Nanobody replacements on an acidic face of acyl carrier protein

The surface this nanobody covers on a bacterial acyl carrier protein is mostly helical and rich in aspartate and glutamate. Hydrophobic side chains lie among the acids, and adjoining loops contribute tryptophan and tyrosine rings. All structures and effects on binding described here are computed rather than measured, and may be mistaken.

Target sequence: MESIIRDRIEETFLNELPVESLRQLAIDLNEEGIGKDTILKEFHEFDAFLIKEWRDIEVDILEDVIDMMTGYYVGRNLELK

Starting nanobody: QVQLQESGGGLVQAGGSLRLSCTTSGRTFGIRRMSWFRQAPGEEREFVGAIRLGLGYLYYADSVKGRFTISRDNAKNTFYLQMNSLKTEDTAVYYCAARVGSSVVRGPGAYYWGQGTQVTVSS

Predicted structure:
């Protein structure tokens, strides 16, 4: 589970629109039956990894989407189950 | 711009405890995350742990998980690192860092650093 989700997050960073791709990944994971709290846990664990690795651009992308999932991104909030 | 000042470092025996403080002042608008990093002589600066402001989510490096605890006191604009069960490999200069959100600055320039406080753990 963690390795597969990590790989899918990494793929979004290669996209021309990585914020939109990662936002869509959160929607896709939720539609696949993974609950919001589990998705957030996985995203926070990957954020810690990106911070440790000094991957600041990817940190910004991931933390934008986390803010959308948690109500801290004005105009772009994302409601998951 | 934000200004950070660490305090509470010192000499402590292995197995002991210390609490580091980081006081924030100046321009604090837009801070997304408060972090602790550390750097031993001849090593790269490494991540210790962080808190996401707003949500309160806590992050810890594996090497400190279960021993170190991050907390904050909003009334005092103070951010803490409680270090328990200290080991000699925890010896380092500890830095407080603030990272602003991507809407303010992106990439490496989004970090603001304190001056550091020395922690020395003796056997």
């Amino acid at each position: 589970m963690e390795s597969i989700i990590r790989d899918r997050i990494e793929e979004t960073f290669l996209n021309e629109l990585p914020v939109e791709s990662l936002r869509q990944l959160a929607i896709d994971l939720n539609e696949e039956g993974i609950g919001k709290d589990t998705i957030l846990k996985e995203f926070h664990e990957f954020d810690a990894f990106l911070i440790k690795e000094w991957r600041d651009i990817e940190v910004d992308i991931l933390e934008d989407v986390i803010d959308m999932m948690t109500g801290y991104y004005v105009g772009r909030n994302l409601e998951l189950k | 711009q934000v200004q950070l000042q660490e305090s509470g470092g010192g000499l402590v025996q292995a197995g002991g405890s210390l609490r580091l403080s980081c006081t924030t002042s100046g321009r604090t608008f837009g801070i997304r995350r408060m972090s602790w990093f550390r750097q031993a002589p001849g090593e790269e600066r490494e991540f210790v742990g962080a808190i996401r402001l707003g949500l309160g989510y806590l992050y810890y490096a594996d090497s400190v998980k279960g021993r170190f605890t991050i907390s904050r006191d909003n009334a005092k604009n103070t951010f803490y690192l409680q270090m328990n069960s200290l080991k000699t490999e925890d010896t380092a200069v500890y830095y407080c860092a603030a990272r602003v959100g991507s809407s303010v600055v992106r990439g490496p320039g989004a970090y603001y650093w304190g001056q550091g406080t020395q922690v020395t753990v003796s056997s």

Numbering runs sequentially along each chain and follows no antibody scheme. At the start, binder arginines R32, R33, R52 and R99 form salt bridges with a row of target acids: D56, D60, E63, D64 and D67. Binder Y57 and Y59 lie against the helix bearing target H44, while binder F47 covers target I51 and binder F37, Y111 and W113 gather around target W54. Each round makes one replacement in the incumbent, the best design so far, and is judged against it.

What does G54S do in CDR2? It is predicted to be advantageous, and the variant becomes the incumbent. Glycine only grazes target Y72, whereas serine rests against it and makes a backbone hydrogen bond to it. Binder R52 also gains a salt bridge with target E63. Closer contact with the target's tyrosine plausibly contributes to the gain.

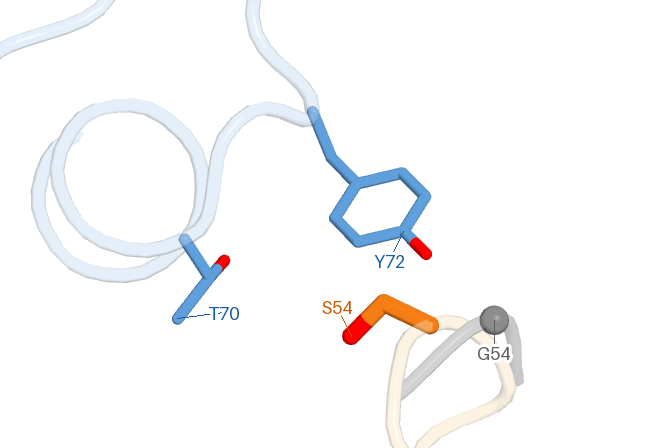
G54S beside target T70 and Y72, with the old side chain in gray, the new one in orange and target residues in blue. Only one of the repeated predictions is pictured each time, with dashes for its possible hydrogen bonds; only those that persist from model to model count as bonds in the text.

How does Y57L, in the same loop, fare? Predicted affinity is far lower, so tyrosine stays. Both side chains lie against target H44, and the contacts alone do not explain so large a loss. A flat aromatic ring may suit the histidine better than branched leucine does.

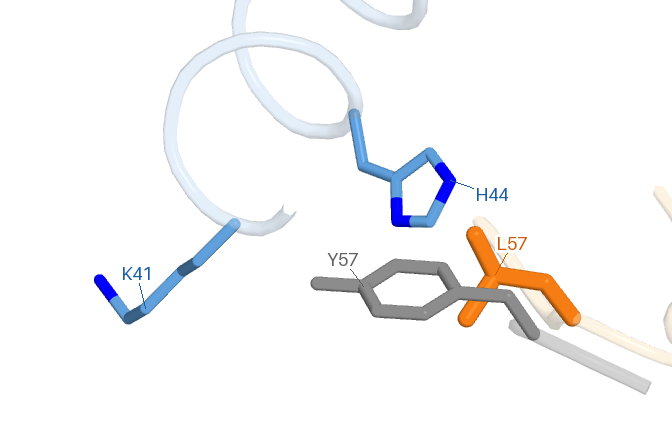
Y57L with target K41 and H44.

What follows when L55D puts an acid in CDR2? The replacement is predicted to be tolerated, with no clear gain, and is not kept. Leucine sits against target T70 and Y72, while aspartate only brushes those residues and target H44. The leucine's hydrophobic contact therefore seems to contribute little.

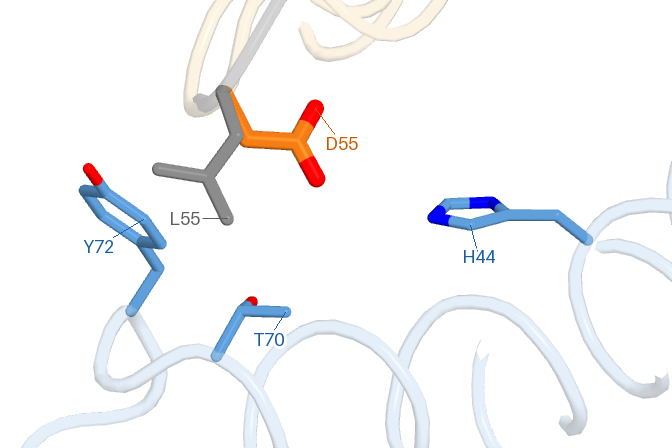
L55D near target H44, T70 and Y72.

What is the effect of R52Y, which trades a CDR2 charge for a ring? It is expected to enhance affinity and is carried forward. Arginine forms salt bridges with target E63 and D67. Tyrosine instead fits against target H44, E63 and I66, hydrogen bonding to D67 and the backbone of E63. This combination of packing and polar bonds apparently outweighs the lost charge. CDR3 adjusts too: binder S103 meets target Y73, binder G109 takes over from G107 in bonding to target D60, and binder R106 loses a salt bridge with target D64.

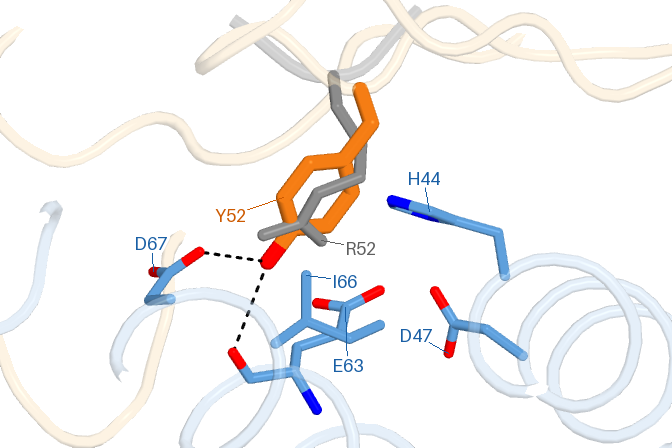
R52Y among target H44, D47, E63, I66 and D67.

How does the design respond to R32N in CDR1? The replacement is predicted to be severely damaging, and the incumbent stands. Arginine pairs with target D64 and D67; neutral asparagine hydrogen bonds to D67 and touches target Y72, but cannot form salt bridges. The pose shifts, and binder Y52 loses its hydrogen bonds and its contact with target I66. The arginine probably helps hold the wider interface in register.

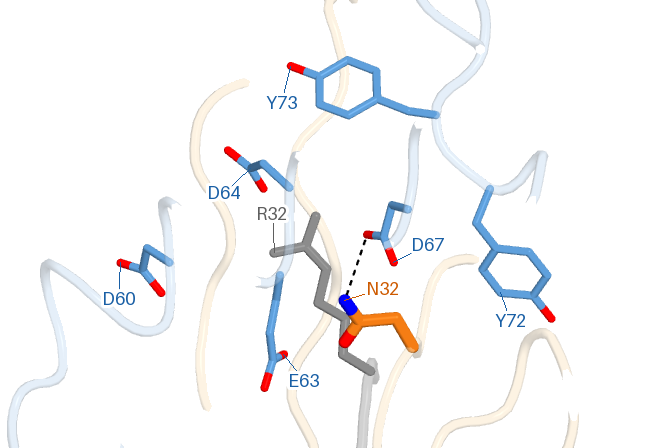
R32N with target D60, E63, D64, D67, Y72 and Y73.

Does S102M in CDR3 make a difference? Predicted affinity is about the same, so serine remains. Serine lies against target D60, whereas methionine reaches target Y73. Binder R99 gains contacts with target D56 and V59, but binder G109 loses its bond to target D60 and binder S103 leaves target Y73. The gains and losses appear to balance.

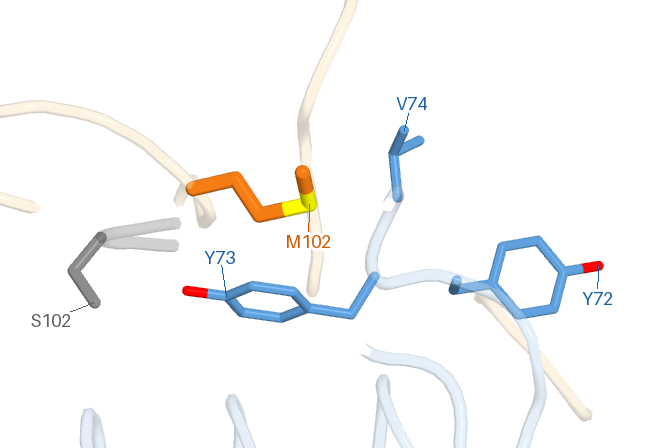
S102M near target Y72, Y73 and V74, with the old binder laid onto the new pose.

What comes of R33H in CDR1? It is expected to reduce affinity sharply and is set aside. Both residues touch target I51, but the salt bridge with target E63 becomes a hydrogen bond. Histidine is shorter and usually neutral, which likely makes it a poorer partner for this glutamate.

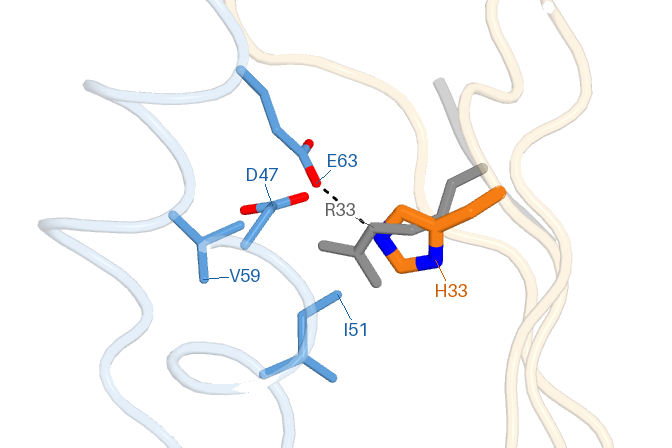
R33H beside target D47, I51, V59 and E63.

What happens when P108R adds a positive charge to CDR3? Predicted affinity hardly moves, and proline is retained. Proline just skims target D60, and arginine makes only glancing contact with target I57 and D60. No salt bridge forms, suggesting that a charge merely near an acid earns little.

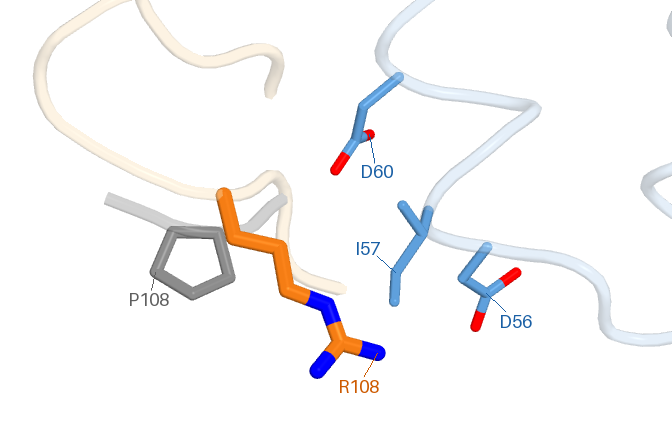
P108R with target D56, I57 and D60.

How does S54K in CDR2 compare with the incumbent? It is predicted to be tolerated without being an improvement, so serine stays. Lysine keeps the contact with target Y72 but loses the backbone hydrogen bond to it. That bond seems dispensable, and the earlier gain over glycine may owe more to packing.

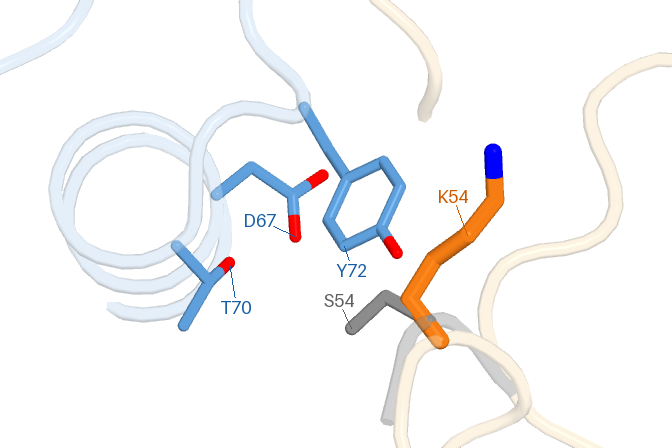
S54K near target D67, T70 and Y72.

What does Y52N, a small amide in place of the CDR2 ring, bring? Predicted affinity is much lower, and tyrosine is kept. Where tyrosine spans target H44, E63, I66 and D67, asparagine makes no lasting contact, and binder S103 and G109 lose their partners as well. An ability to hydrogen bond is presumably of little use without the reach.

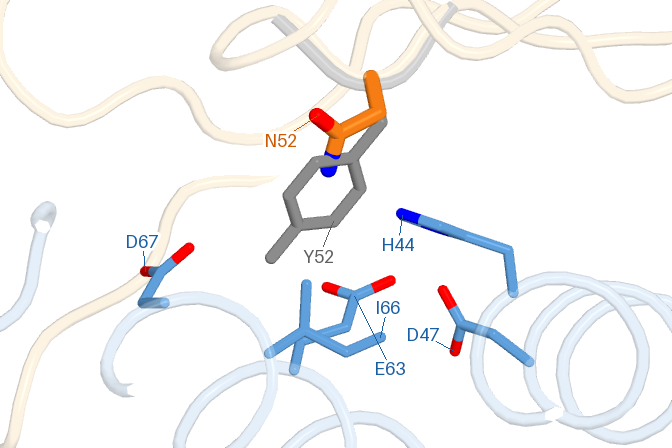
Y52N among target H44, D47, E63, I66 and D67.

Does the extra methyl group of S103T matter in CDR3? Affinity is expected to stay essentially level, leaving the incumbent in place. Serine touches target Y73, while threonine has no persistent partner. This contact appears to carry little of the interface.

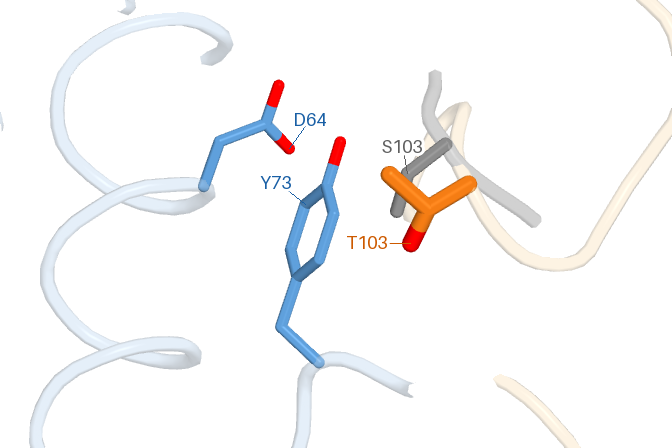
S103T beside target D64 and Y73.

What results when Y111F removes a hydroxyl from CDR3? The replacement is predicted to be highly damaging and is dropped. In the incumbent, tyrosine only brushes target I51, W54 and D56, and phenylalanine holds no steady contact, so direct contacts scarcely explain the size of the loss. Elsewhere, binder R32 and R99 lose packing against target D64 and D56, respectively, and binder S54 loses its bond to target Y72. The hydroxyl may help position the binder indirectly.

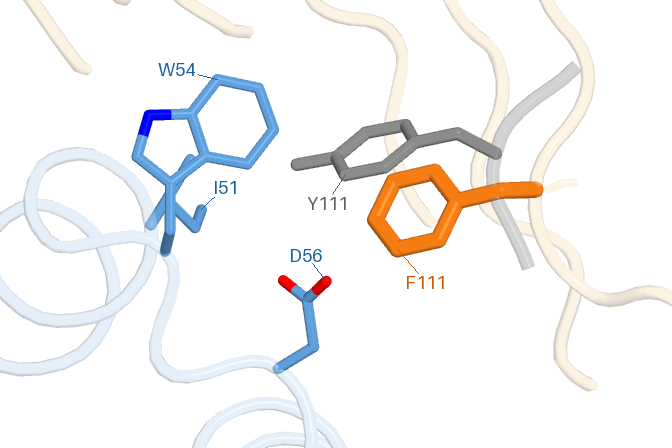
Y111F with target I51, W54 and D56.

How does R33K, which exchanges one basic CDR1 residue for another, turn out? Predicted affinity is far lower, so arginine remains. Arginine touches target I51 and pairs with target E63, but the lysine variant cannot be placed reliably on the target. Taken with the histidine result, this suggests that the site needs arginine's reach and broad guanidinium group as well as its charge.

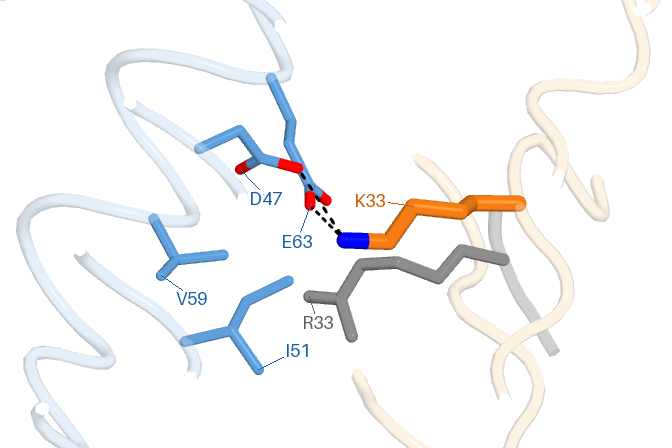
R33K near target D47, I51, V59 and E63.

What is the outcome of Y52G in CDR2? It is expected to reduce affinity greatly, and the incumbent holds. Glycine offers nothing in place of tyrosine's packing against target H44, E63 and I66 or its hydrogen bonds. As with asparagine, the likely fault is a residue too small to reach the target helices.

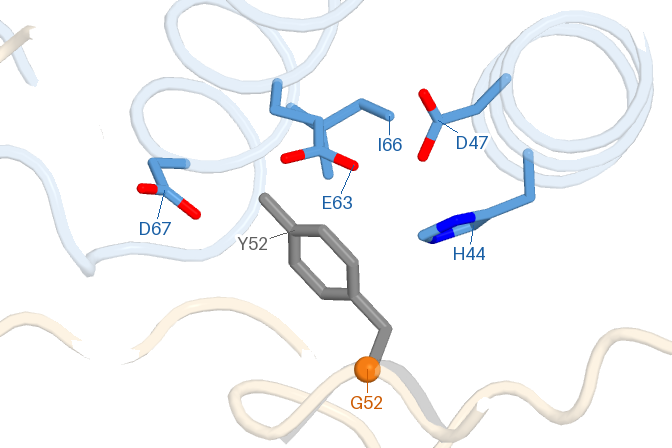
Y52G with target H44, D47, E63, I66 and D67.

Does A110F in CDR3 alter the picture? It is predicted to be tolerated, with no real change, and alanine stays. Neither side chain keeps in contact with the target, so the added ring presumably has nothing to bind.

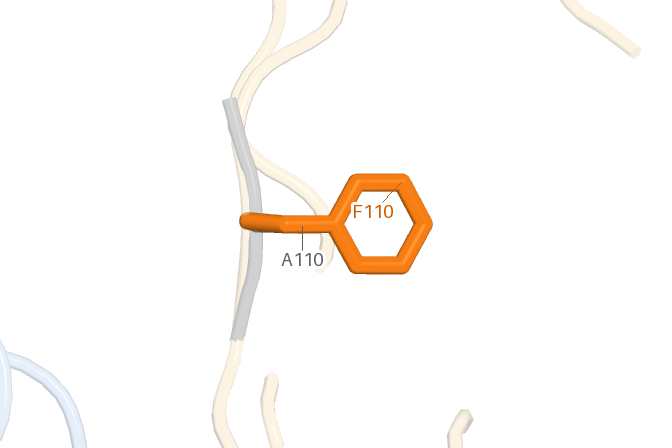
A110F, with no target residue close enough to be drawn.

How does a ring fare in CDR1, with R32Y? The replacement is predicted to be very damaging and is not adopted. Arginine bridges target D64 and D67, whereas the tyrosine variant has no trustworthy pose from which to read contacts. With both neutral substitutes faring poorly, positive charge is probably important here.

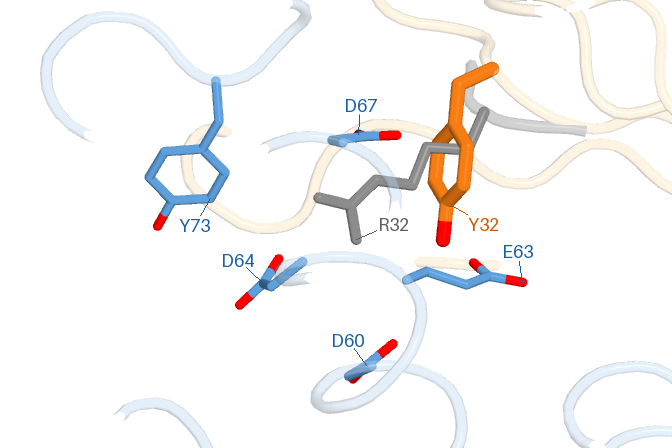
R32Y near target D60, E63, D64, D67 and Y73, with the variant laid onto the earlier design's pose.

What does S102L do in CDR3? Predicted affinity is roughly unchanged, and serine is again retained. Like methionine, leucine exchanges contact with target D60 for target Y73, while binder R99 gains contacts and binder S103 and G109 lose theirs. The loop seems to have alternative arrangements of similar worth.

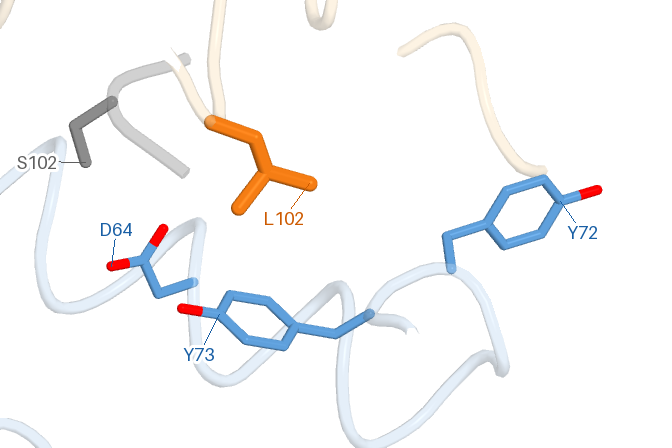
S102L beside target D64, Y72 and Y73, with the old binder laid onto the new pose.

What happens with L55D in CDR2 of the present incumbent? Predicted affinity is higher, and the replacement is kept. Leucine touches only target T70; aspartate preserves that contact and adds a hydrogen bond to target H44. Binder S54 also trades its backbone bond to target Y72 for a hydrogen bond to T70. The same replacement was neutral before R52Y, the only sequence difference between the two settings, so binder Y52 may help align the loop with the histidine.

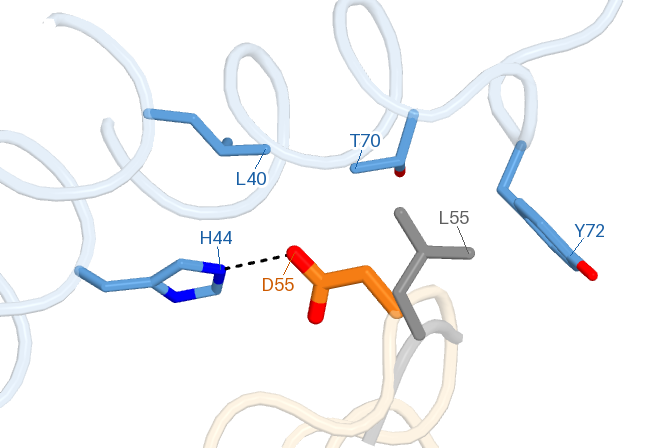
L55D with target L40, H44, T70 and Y72.

How does S54M fare next to that aspartate? It is expected to reduce affinity, so serine stays. Methionine still lies against target Y72 but lacks serine's hydrogen bond to target T70, and binder Y57 loses contact with target K41. Similarly long lysine was tolerated before the T70 bond appeared, which points to the lost bond more than to size.

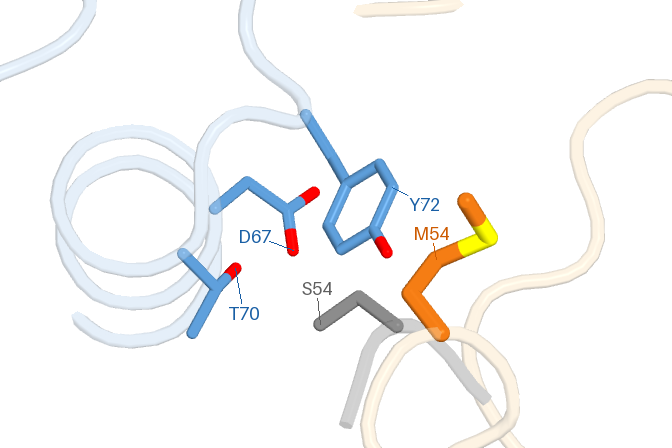
S54M near target D67, T70 and Y72.

The best design overall carries G54S, R52Y and L55D, all in CDR2, and its predicted affinity is far higher than that of the start. Its interface is modelled with confidence.

Final nanobody: QVQLQESGGGLVQAGGSLRLSCTTSGRTFGIRRMSWFRQAPGEEREFVGAIYLSDGYLYYADSVKGRFTISRDNAKNTFYLQMNSLKTEDTAVYYCAARVGSSVVRGPGAYYWGQGTQVTVSS

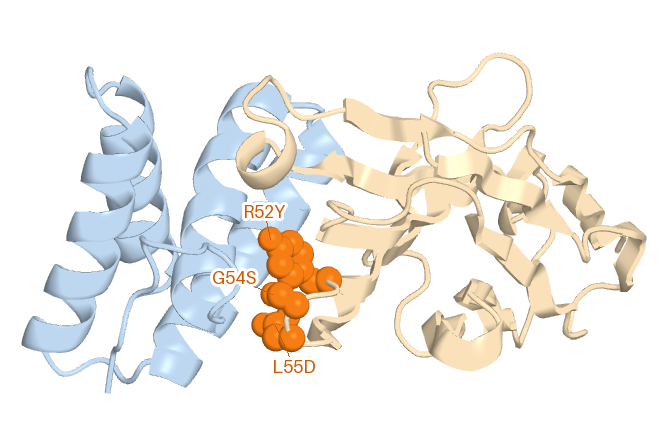
The final complex, with the target in pale blue, the binder in pale orange and the side chains that differ from the start as orange spheres.

Against this target, the predictions favor precisely placed arginines supported by aromatic packing. Binder R32 pairs with target D64 and D67, and binder R33 with target E63; no substitute tried serves at either position, not even lysine at 33. At binder position 52 they favor tyrosine, which both packs and hydrogen bonds between target H44, E63, I66 and D67. With that ring present, small polar residues suit the rest of the loop's tip, binder S54 bonding to target T70 and binder D55 to target H44.

The predictions also favor keeping binder Y57, which in the final model meets target K41, H44 and E45, and binder Y111, beside target W54. Binder F37, F47, Y59, R99 and W113 contribute contacts too, although no round tests them. The changes to avoid are replacing the CDR1 arginines, shrinking position 52, putting leucine at 57 or phenylalanine at 111, and giving up serine's hydrogen bond at 54 once D55 is present. The added bulk or charge tried at binder positions 102, 103, 108 and 110 is predicted to be tolerated but to bring no gain.